# A nanobody against the helices and strand of a bacterial toxin

The site on this toxin from Pseudomonadota mixes two kinds of chemistry. Its helices place aliphatic and aromatic side chains among charged ones, next to a short stretch of strand. A binder must cover the nonpolar surface without leaving polar groups stripped of water and short of partners.

Target sequence: MLELLVRPRARRDLKEIWRYTVQQWGAAQADQYLYDLDREIQELLKFPELGTPYEHVRAGYRRLHVKRHLVFYRRDGQRLEIVRVLHDAMDVKSHL

Starting nanobody (VHH) sequence: EVQLVESGGGLVQAGGSLRLSCVASGITSGLLNMAWYRQPPGNERDWVATILFGLLDYADSVKGRFTVSRDNAKNTLYLQMNSLEPEDTATYYCWDDFRRIWGQGTLVTVSS

Folding the sequences together gives this model.
Amino acid sequence: MLELLVRPRARRDLKEIWRYTVQQWGAAQADQYLYDLDREIQELLKFPELGTPYEHVRAGYRRLHVKRHLVFYRRDGQRLEIVRVLHDAMDVKSHL
Amino acid sequence: EVQLVESGGGLVQAGGSLRLSCVASGITSGLLNMAWYRQPPGNERDWVATILFGLLDYADSVKGRFTVSRDNAKNTLYLQMNSLEPEDTATYYCWDDFRRIWGQGTLVTVSS
């Protein structure tokens, strides 16, 4: 099983997603959304190749589309590093 | 309303083990961003361990001795404490970082 690392900025991304989702749709919807996101991140630990390559912006990066967000990650040996979690409507290049 | 209730504290001899529980009510999706803190007598609360989306992180003083786990079906966060030392004596608190709420605490006393 790969070891999960979450960069500080990605930790902030996850907290911001929860806050925004609560504000827009309430706590029940936010809980479910974040639960679904967590499940997909756990699948990456089992299957790190689930996302698509994102080499044209950053070598070694991959992205996984989960609902309305993109999970950007890379594998570093036995570690899977979550780099960012960005809304799918954002200009991703300016935020990486 | 979300509430956190810790239990499992008590008196234990040095070298012993305890398992603490933190039962969360009012959460419907699991315990995604939670932590354990402890407050030794007469001191401030110290960070012990965190779970964030399956990432487990531990203070150096407890690494290898304490283990965090969760049971989403029971909406419960656990702290398994092994090889307890007198300096582990404290009131242990559960913290939900998303909601920024504390539990009431459970006292652990480790006798030498």

None of these binders has been made or assayed, so all structures and binding effects are predictions. Numbering runs sequentially along each chain and follows no antibody scheme. Each variant is built on and compared with the template, the best design so far. All mutations are in the nanobody.

## CDR1 and CDR3 against the helices

The starting design cannot be placed reliably on the toxin, so N33F in CDR1 replaces an asparagine with no assignable contacts. The variant ranks higher and becomes the template. F33 lies against target R11 and K15, whose long hydrocarbon stems probably give the ring a surface to rest on.

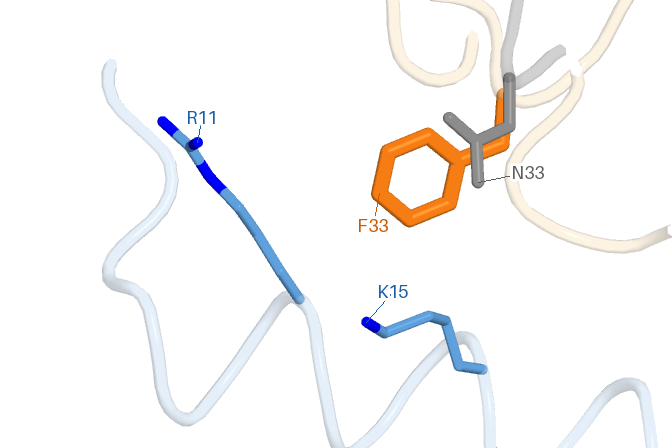
N33F beside target R11 and K15, with the old side chain gray, the new one orange and target residues blue. Throughout, dashed lines are the polar contacts of just the one model drawn; the text goes by what most predictions agree on, which may be fewer bonds.

L32K puts a charge in place of a leucine that touches target L34 and Y35. It is expected to reduce affinity, and the template stands. No dependable binding geometry emerges; in this template, lysine may not make up for the leucine's nonpolar contact.

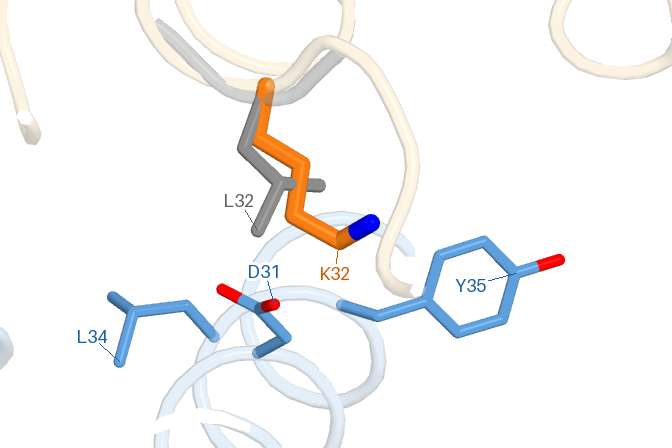
L32K laid onto the earlier design's pose, with target D31, L34 and Y35.

S29M+R99F changes two loops. S29 in CDR1 touches target D31, while R99 in CDR3 forms a salt bridge with that aspartate and leans on target W18. The pair ranks far lower and has no settled placement. Losing the salt bridge is a plausible cause, though the two effects cannot be separated.

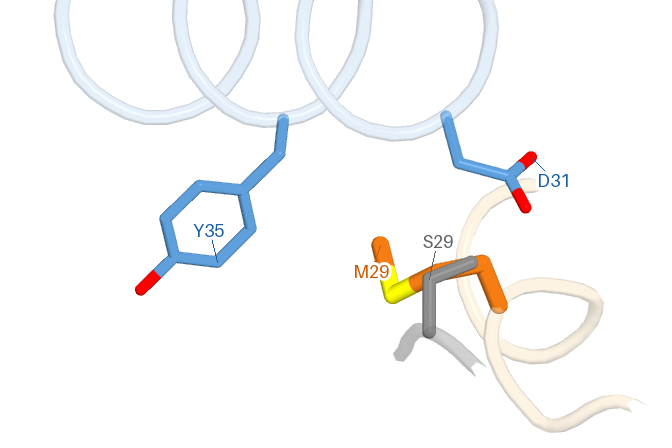
S29M laid onto the earlier design's pose, with target D31 and Y35.

In L32D+F98L, the leucine against target L34 and Y35 changes together with a CDR3 phenylalanine that contacts target L14, K15, W18 and L34. A large reduction in affinity is expected. The complex is poorly defined, and either the smaller side chain at 98 or a new carboxylate near the toxin's aspartates could be responsible.

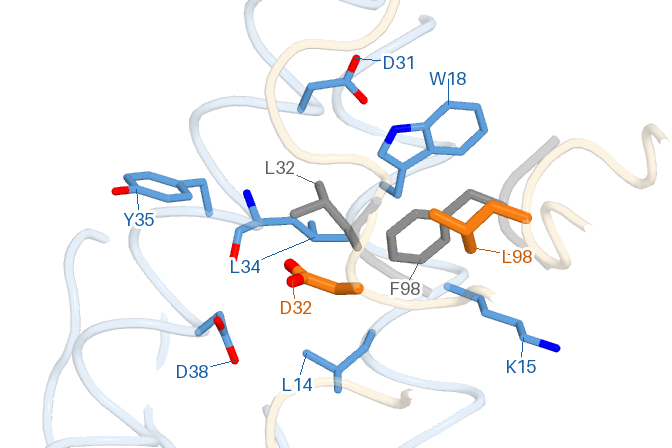
L32D+F98L with target L14, K15, W18, D31, L34, Y35 and D38.

## The rings facing the helices

F53N alters a CDR2 residue whose ring sits among target L14, L34, L37, D38 and I41, and whose backbone hydrogen-bonds to target Q42. This variant ranks far lower, with no reliable pose. A small polar amide is probably a poor match for such largely aliphatic surroundings.

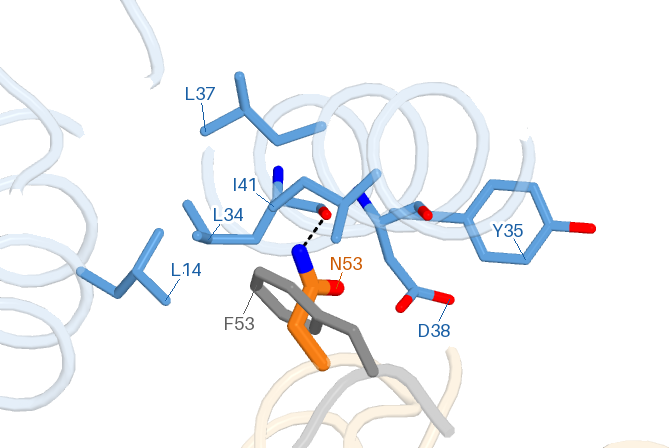
F53N with target L14, L34, Y35, L37, D38 and I41.

F33E exchanges the ring on target R11 and K15 for a side chain of opposite charge to both. The design ranks lower, and its placement becomes uncertain. Any attraction between these charges apparently does less than packing along the two basic side chains.

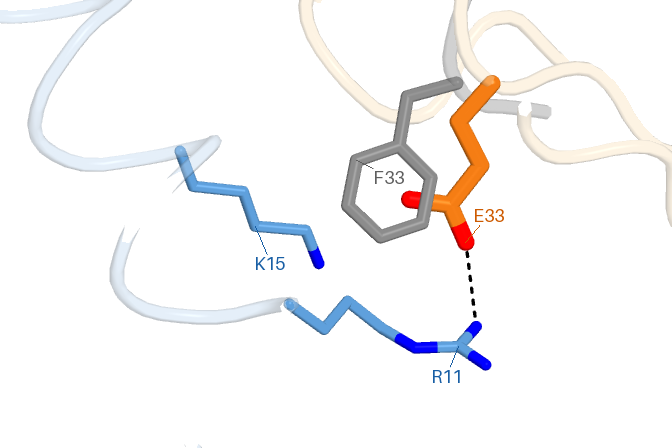
F33E with target R11 and K15.

With F98N, an amide replaces the ring that meets target L14, K15, W18 and L34. Affinity is expected to fall. No clear complex is predicted, plausibly because asparagine is too short and polar to span the same surface.

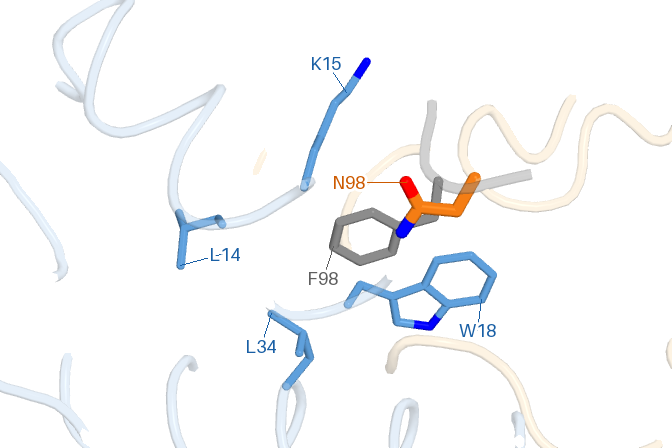
F98N with target L14, K15, W18 and L34.

F33G removes the side chain lying on target R11 and K15 altogether. It ranks below the template, which still carries only N33F. Like asparagine and glutamate, glycine here yields no trustworthy pose, suggesting that the ring itself helps seat the nanobody.

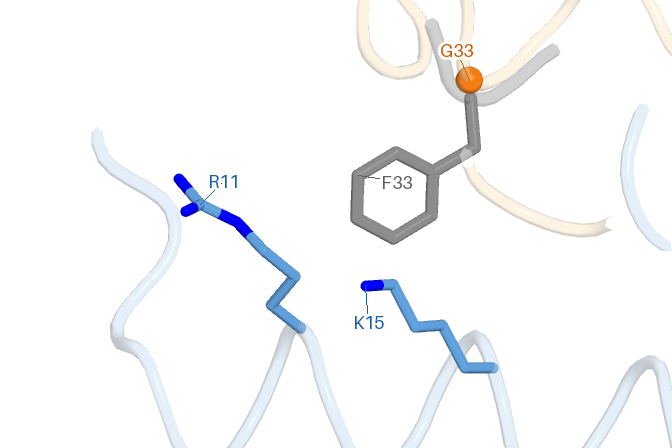
F33G with target R11 and K15.

## CDR2 at the strand

L55S shortens a CDR2 leucine that touches target L4 and gives it a hydroxyl. The mutation is expected to enhance affinity greatly and joins the template. S55 keeps the contact and adds a hydrogen bond to the backbone of target L4, while nanobody S29 gains contact with target Y35. A strand can expose unpaired backbone groups, and a small polar residue probably suits that setting better than a bulky nonpolar one.

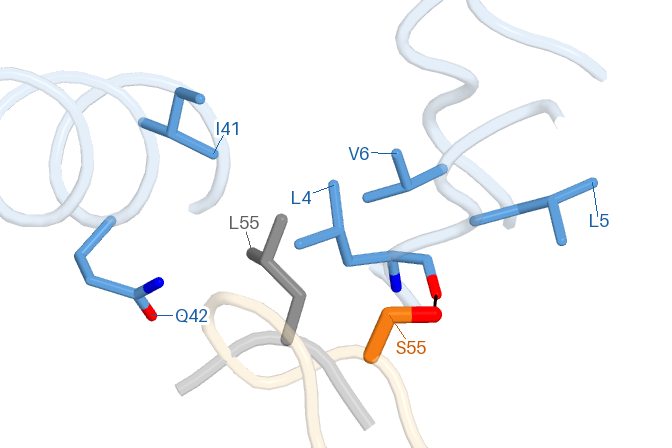
L55S with target L4, L5, V6, I41 and Q42.

## CDR1 near target D31 and Y35

S29P+L32K replaces a serine now touching target D31 and Y35 and a leucine touching target L34, Y35 and D38. The variant ranks higher, and both mutations are carried forward. P29 rests on target Y35, while K32 lies along target D31, L34 and Y35 and forms a salt bridge with D31. Since L32K alone ranks lower in the earlier template, context seems to matter. Proline may shape the loop, or S55 may steady the complex enough to accommodate lysine, but neither new mutation can be credited separately.

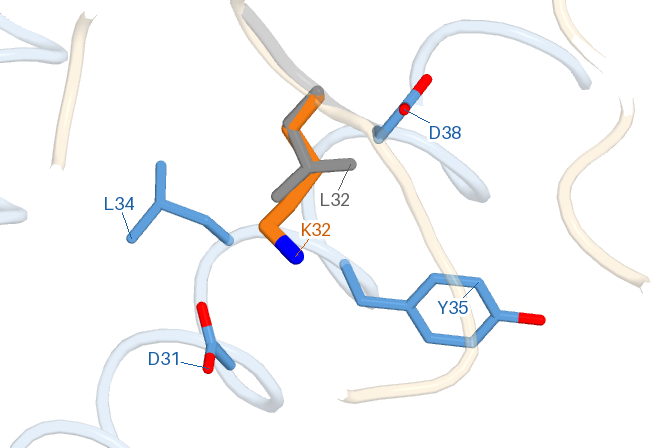
L32K with target D31, L34, Y35 and D38.

## The surface around target L14 and L34

F53Y adds a hydroxyl to the ring enclosed by target L14, L34, L37, D38 and I41. It ranks far lower. Yet Y53 keeps those neighbors and hydrogen-bonds to the backbone of target L34, S55 gains a hydrogen bond to the backbone of target V6, and nanobody R100 no longer sits near the like charge of target K15. These contacts do not explain the result, although removing water from the hydroxyl may be costly.

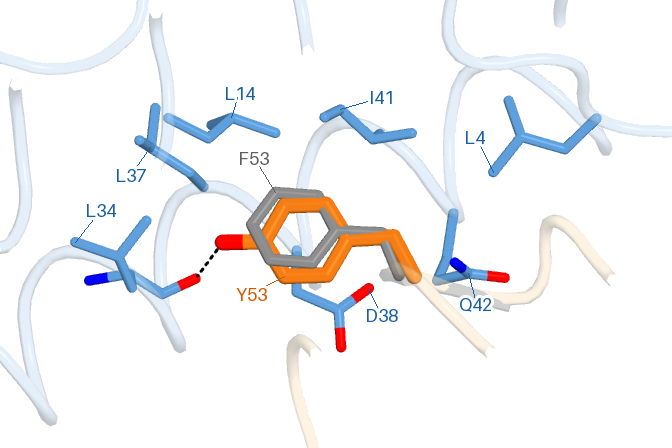
F53Y with target L4, L14, L34, L37, D38, I41 and Q42.

L52W+F53K enlarges a CDR2 leucine that touches target V6, R11 and L14, and swaps the adjacent ring, set among the toxin's leucines and I41, for lysine. Predicted affinity drops sharply, and the nanobody has no convincing placement. Crowding by tryptophan, burial of a charge or both could account for this.

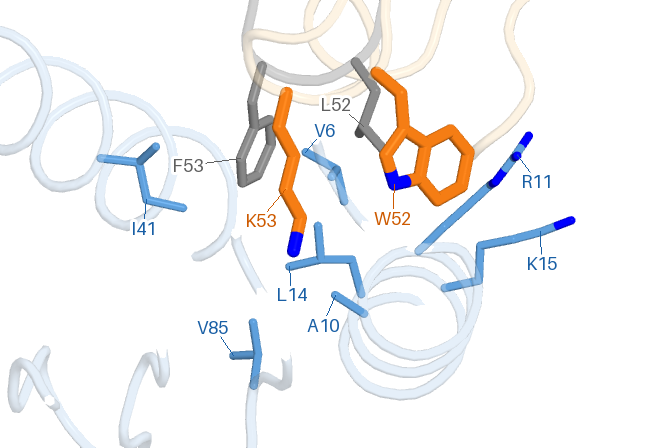
L52W+F53K laid onto the earlier design's pose, with target V6, A10, R11, L14, K15, I41 and V85.

G30D+F98L changes a CDR1 glycine that grazes target Y35, along with the ring on target L14, K15, W18 and L34. In this template, the F98 backbone also hydrogen-bonds to target W18. The variant ranks far lower. L98 reaches only target K15 and W18, and D30 touches target Y35 but lies near the like charge of D38. Nanobody F33 and D97 gain contacts, whereas P29 leaves target Y35 and K32 loses its salt bridge. Repulsion and reduced packing may both contribute.

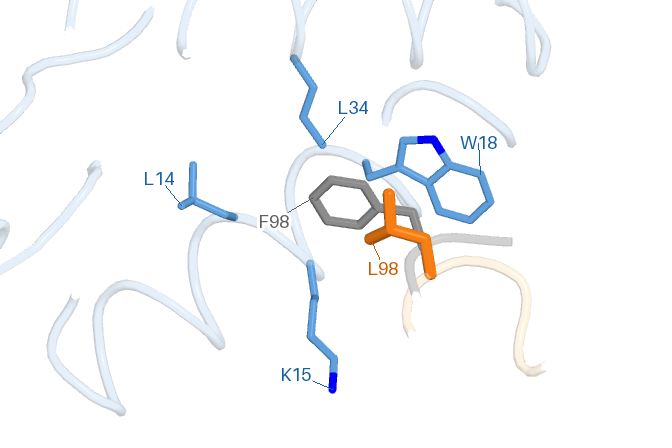
F98L with target L14, K15, W18 and L34.

F53Y+S55Y introduces tyrosines at the ring among the toxin's leucines and at the serine bonded to target L4. This combination is expected to reduce affinity greatly, and no firm pose is found. Y55 may be too large to sit against the strand, but F53Y alone already carries a large penalty.

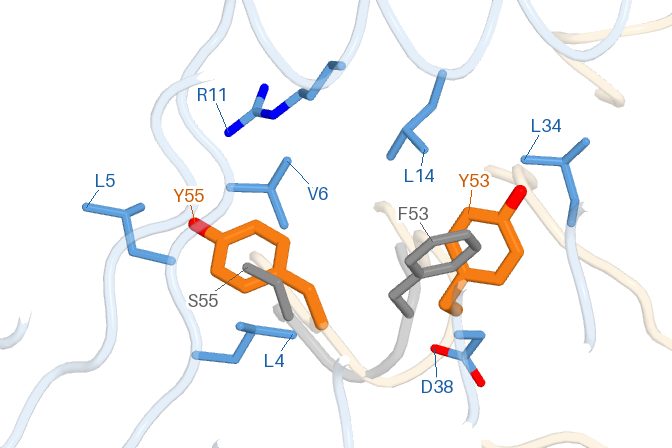
F53Y+S55Y with target L4, L5, V6, R11, L14, L34 and D38.

K32L+F53Y pairs the same ring substitution with a return to leucine at 32, where lysine bridges to target D31. It ranks lower than the template. L32 touches target L34, Y35 and D38, Y53 again bonds to the backbone of target L34, and F98 loses its hydrogen bond to target W18. The decline is milder than with F53Y alone, which the contacts leave unexplained and which cautions against treating the K32 salt bridge as essential.

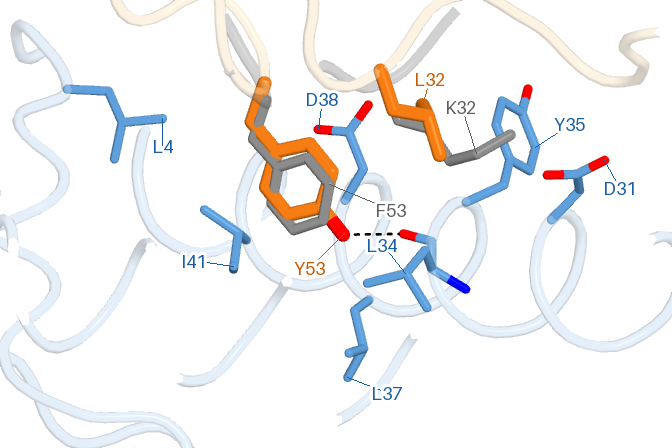
K32L+F53Y with target L4, D31, L34, Y35, L37, D38 and I41.

F98Y places a hydroxyl on the ring that contacts target L14, K15, W18 and L34. A reduction in affinity is expected. Y98 touches only target K15 and W18 and lacks the backbone hydrogen bond; F33 also parts from target K15, and L52 from target L14. The polar tip probably keeps the ring from settling against the two leucines.

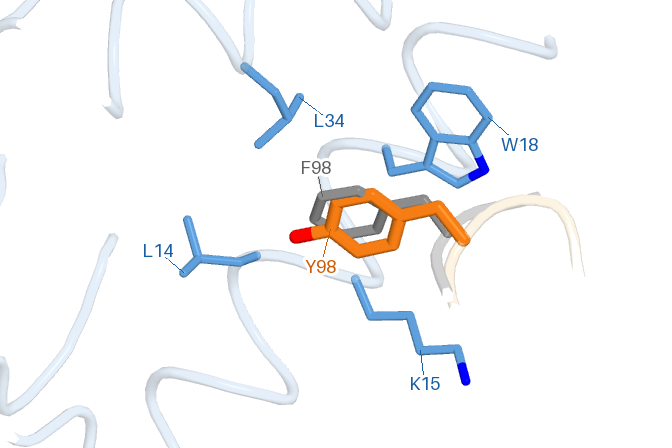
F98Y with target L14, K15, W18 and L34.

F53I substitutes a branched aliphatic side chain for the ring among target L14, L34, L37, D38 and I41. The variant ranks far below the template. I53 retains target D38 and I41 and the backbone bond to Q42, but misses all three leucines. F98 also loses target L14, although S55 gains contact with target V6 and R100 moves clear of target K15. Nonpolar character alone seems insufficient without the reach and shape of the phenyl ring.

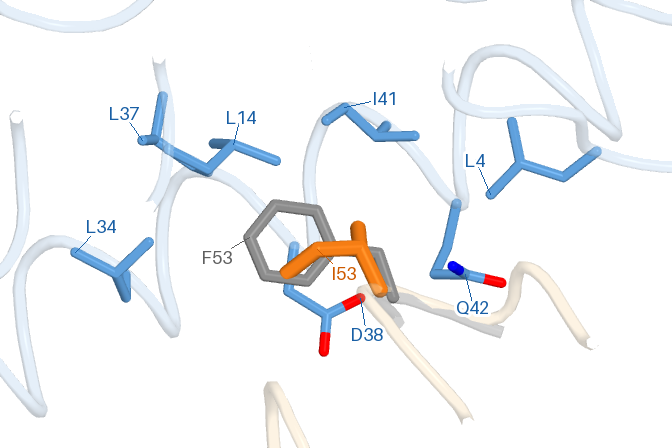
F53I with target L4, L14, L34, L37, D38, I41 and Q42.

## The interface as a whole

The best design is N33F+L55S+S29P+L32K. It ranks far higher than the start, and its interface is predicted with confidence.

Final sequence: EVQLVESGGGLVQAGGSLRLSCVASGITPGLKFMAWYRQPPGNERDWVATILFGSLDYADSVKGRFTVSRDNAKNTLYLQMNSLEPEDTATYYCWDDFRRIWGQGTLVTVSS

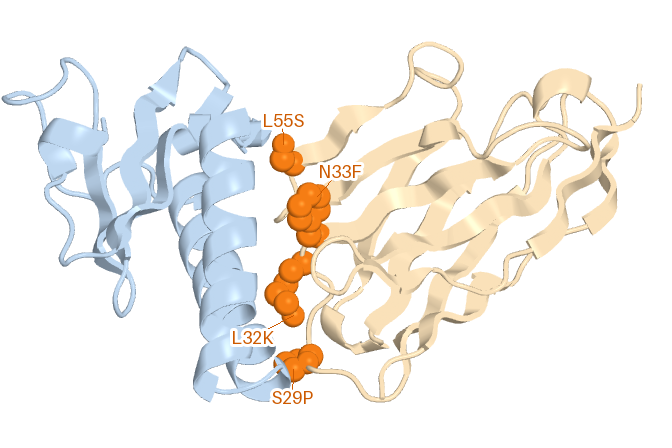
The final complex, with the target pale blue, the nanobody pale orange and side chains that differ from the start as orange spheres.

The predictions favor a binder centered on three phenylalanines. F53 reaches target L14, L34, L37 and I41, F98 spans target L14, K15, W18 and L34, and F33 lies on target R11 and K15. Beside them, L52 adds nonpolar contact, and position 55 favors a small hydrogen-bonding residue, serine, against the target's strand.

Around this center, the preferred design sets P29 on target Y35 and pairs opposite charges: K32 and R99 with target D31, framework R70 with target D38, and D97 with target K15. The separate value of these pairs is unresolved, and lysine at 32 is favored only in the company of P29 and S55.

The predictions argue against shrinking or charging the three rings, and against adding a hydroxyl at 53 or 98. Acidic residues at 30 and 32 and bulky ones at 52 and 55 also look unfavorable, though that evidence comes only from paired mutations. An added hydrogen bond accompanies higher predicted affinity when serine meets the strand, but among the toxin's leucines a plain phenyl ring is preferred.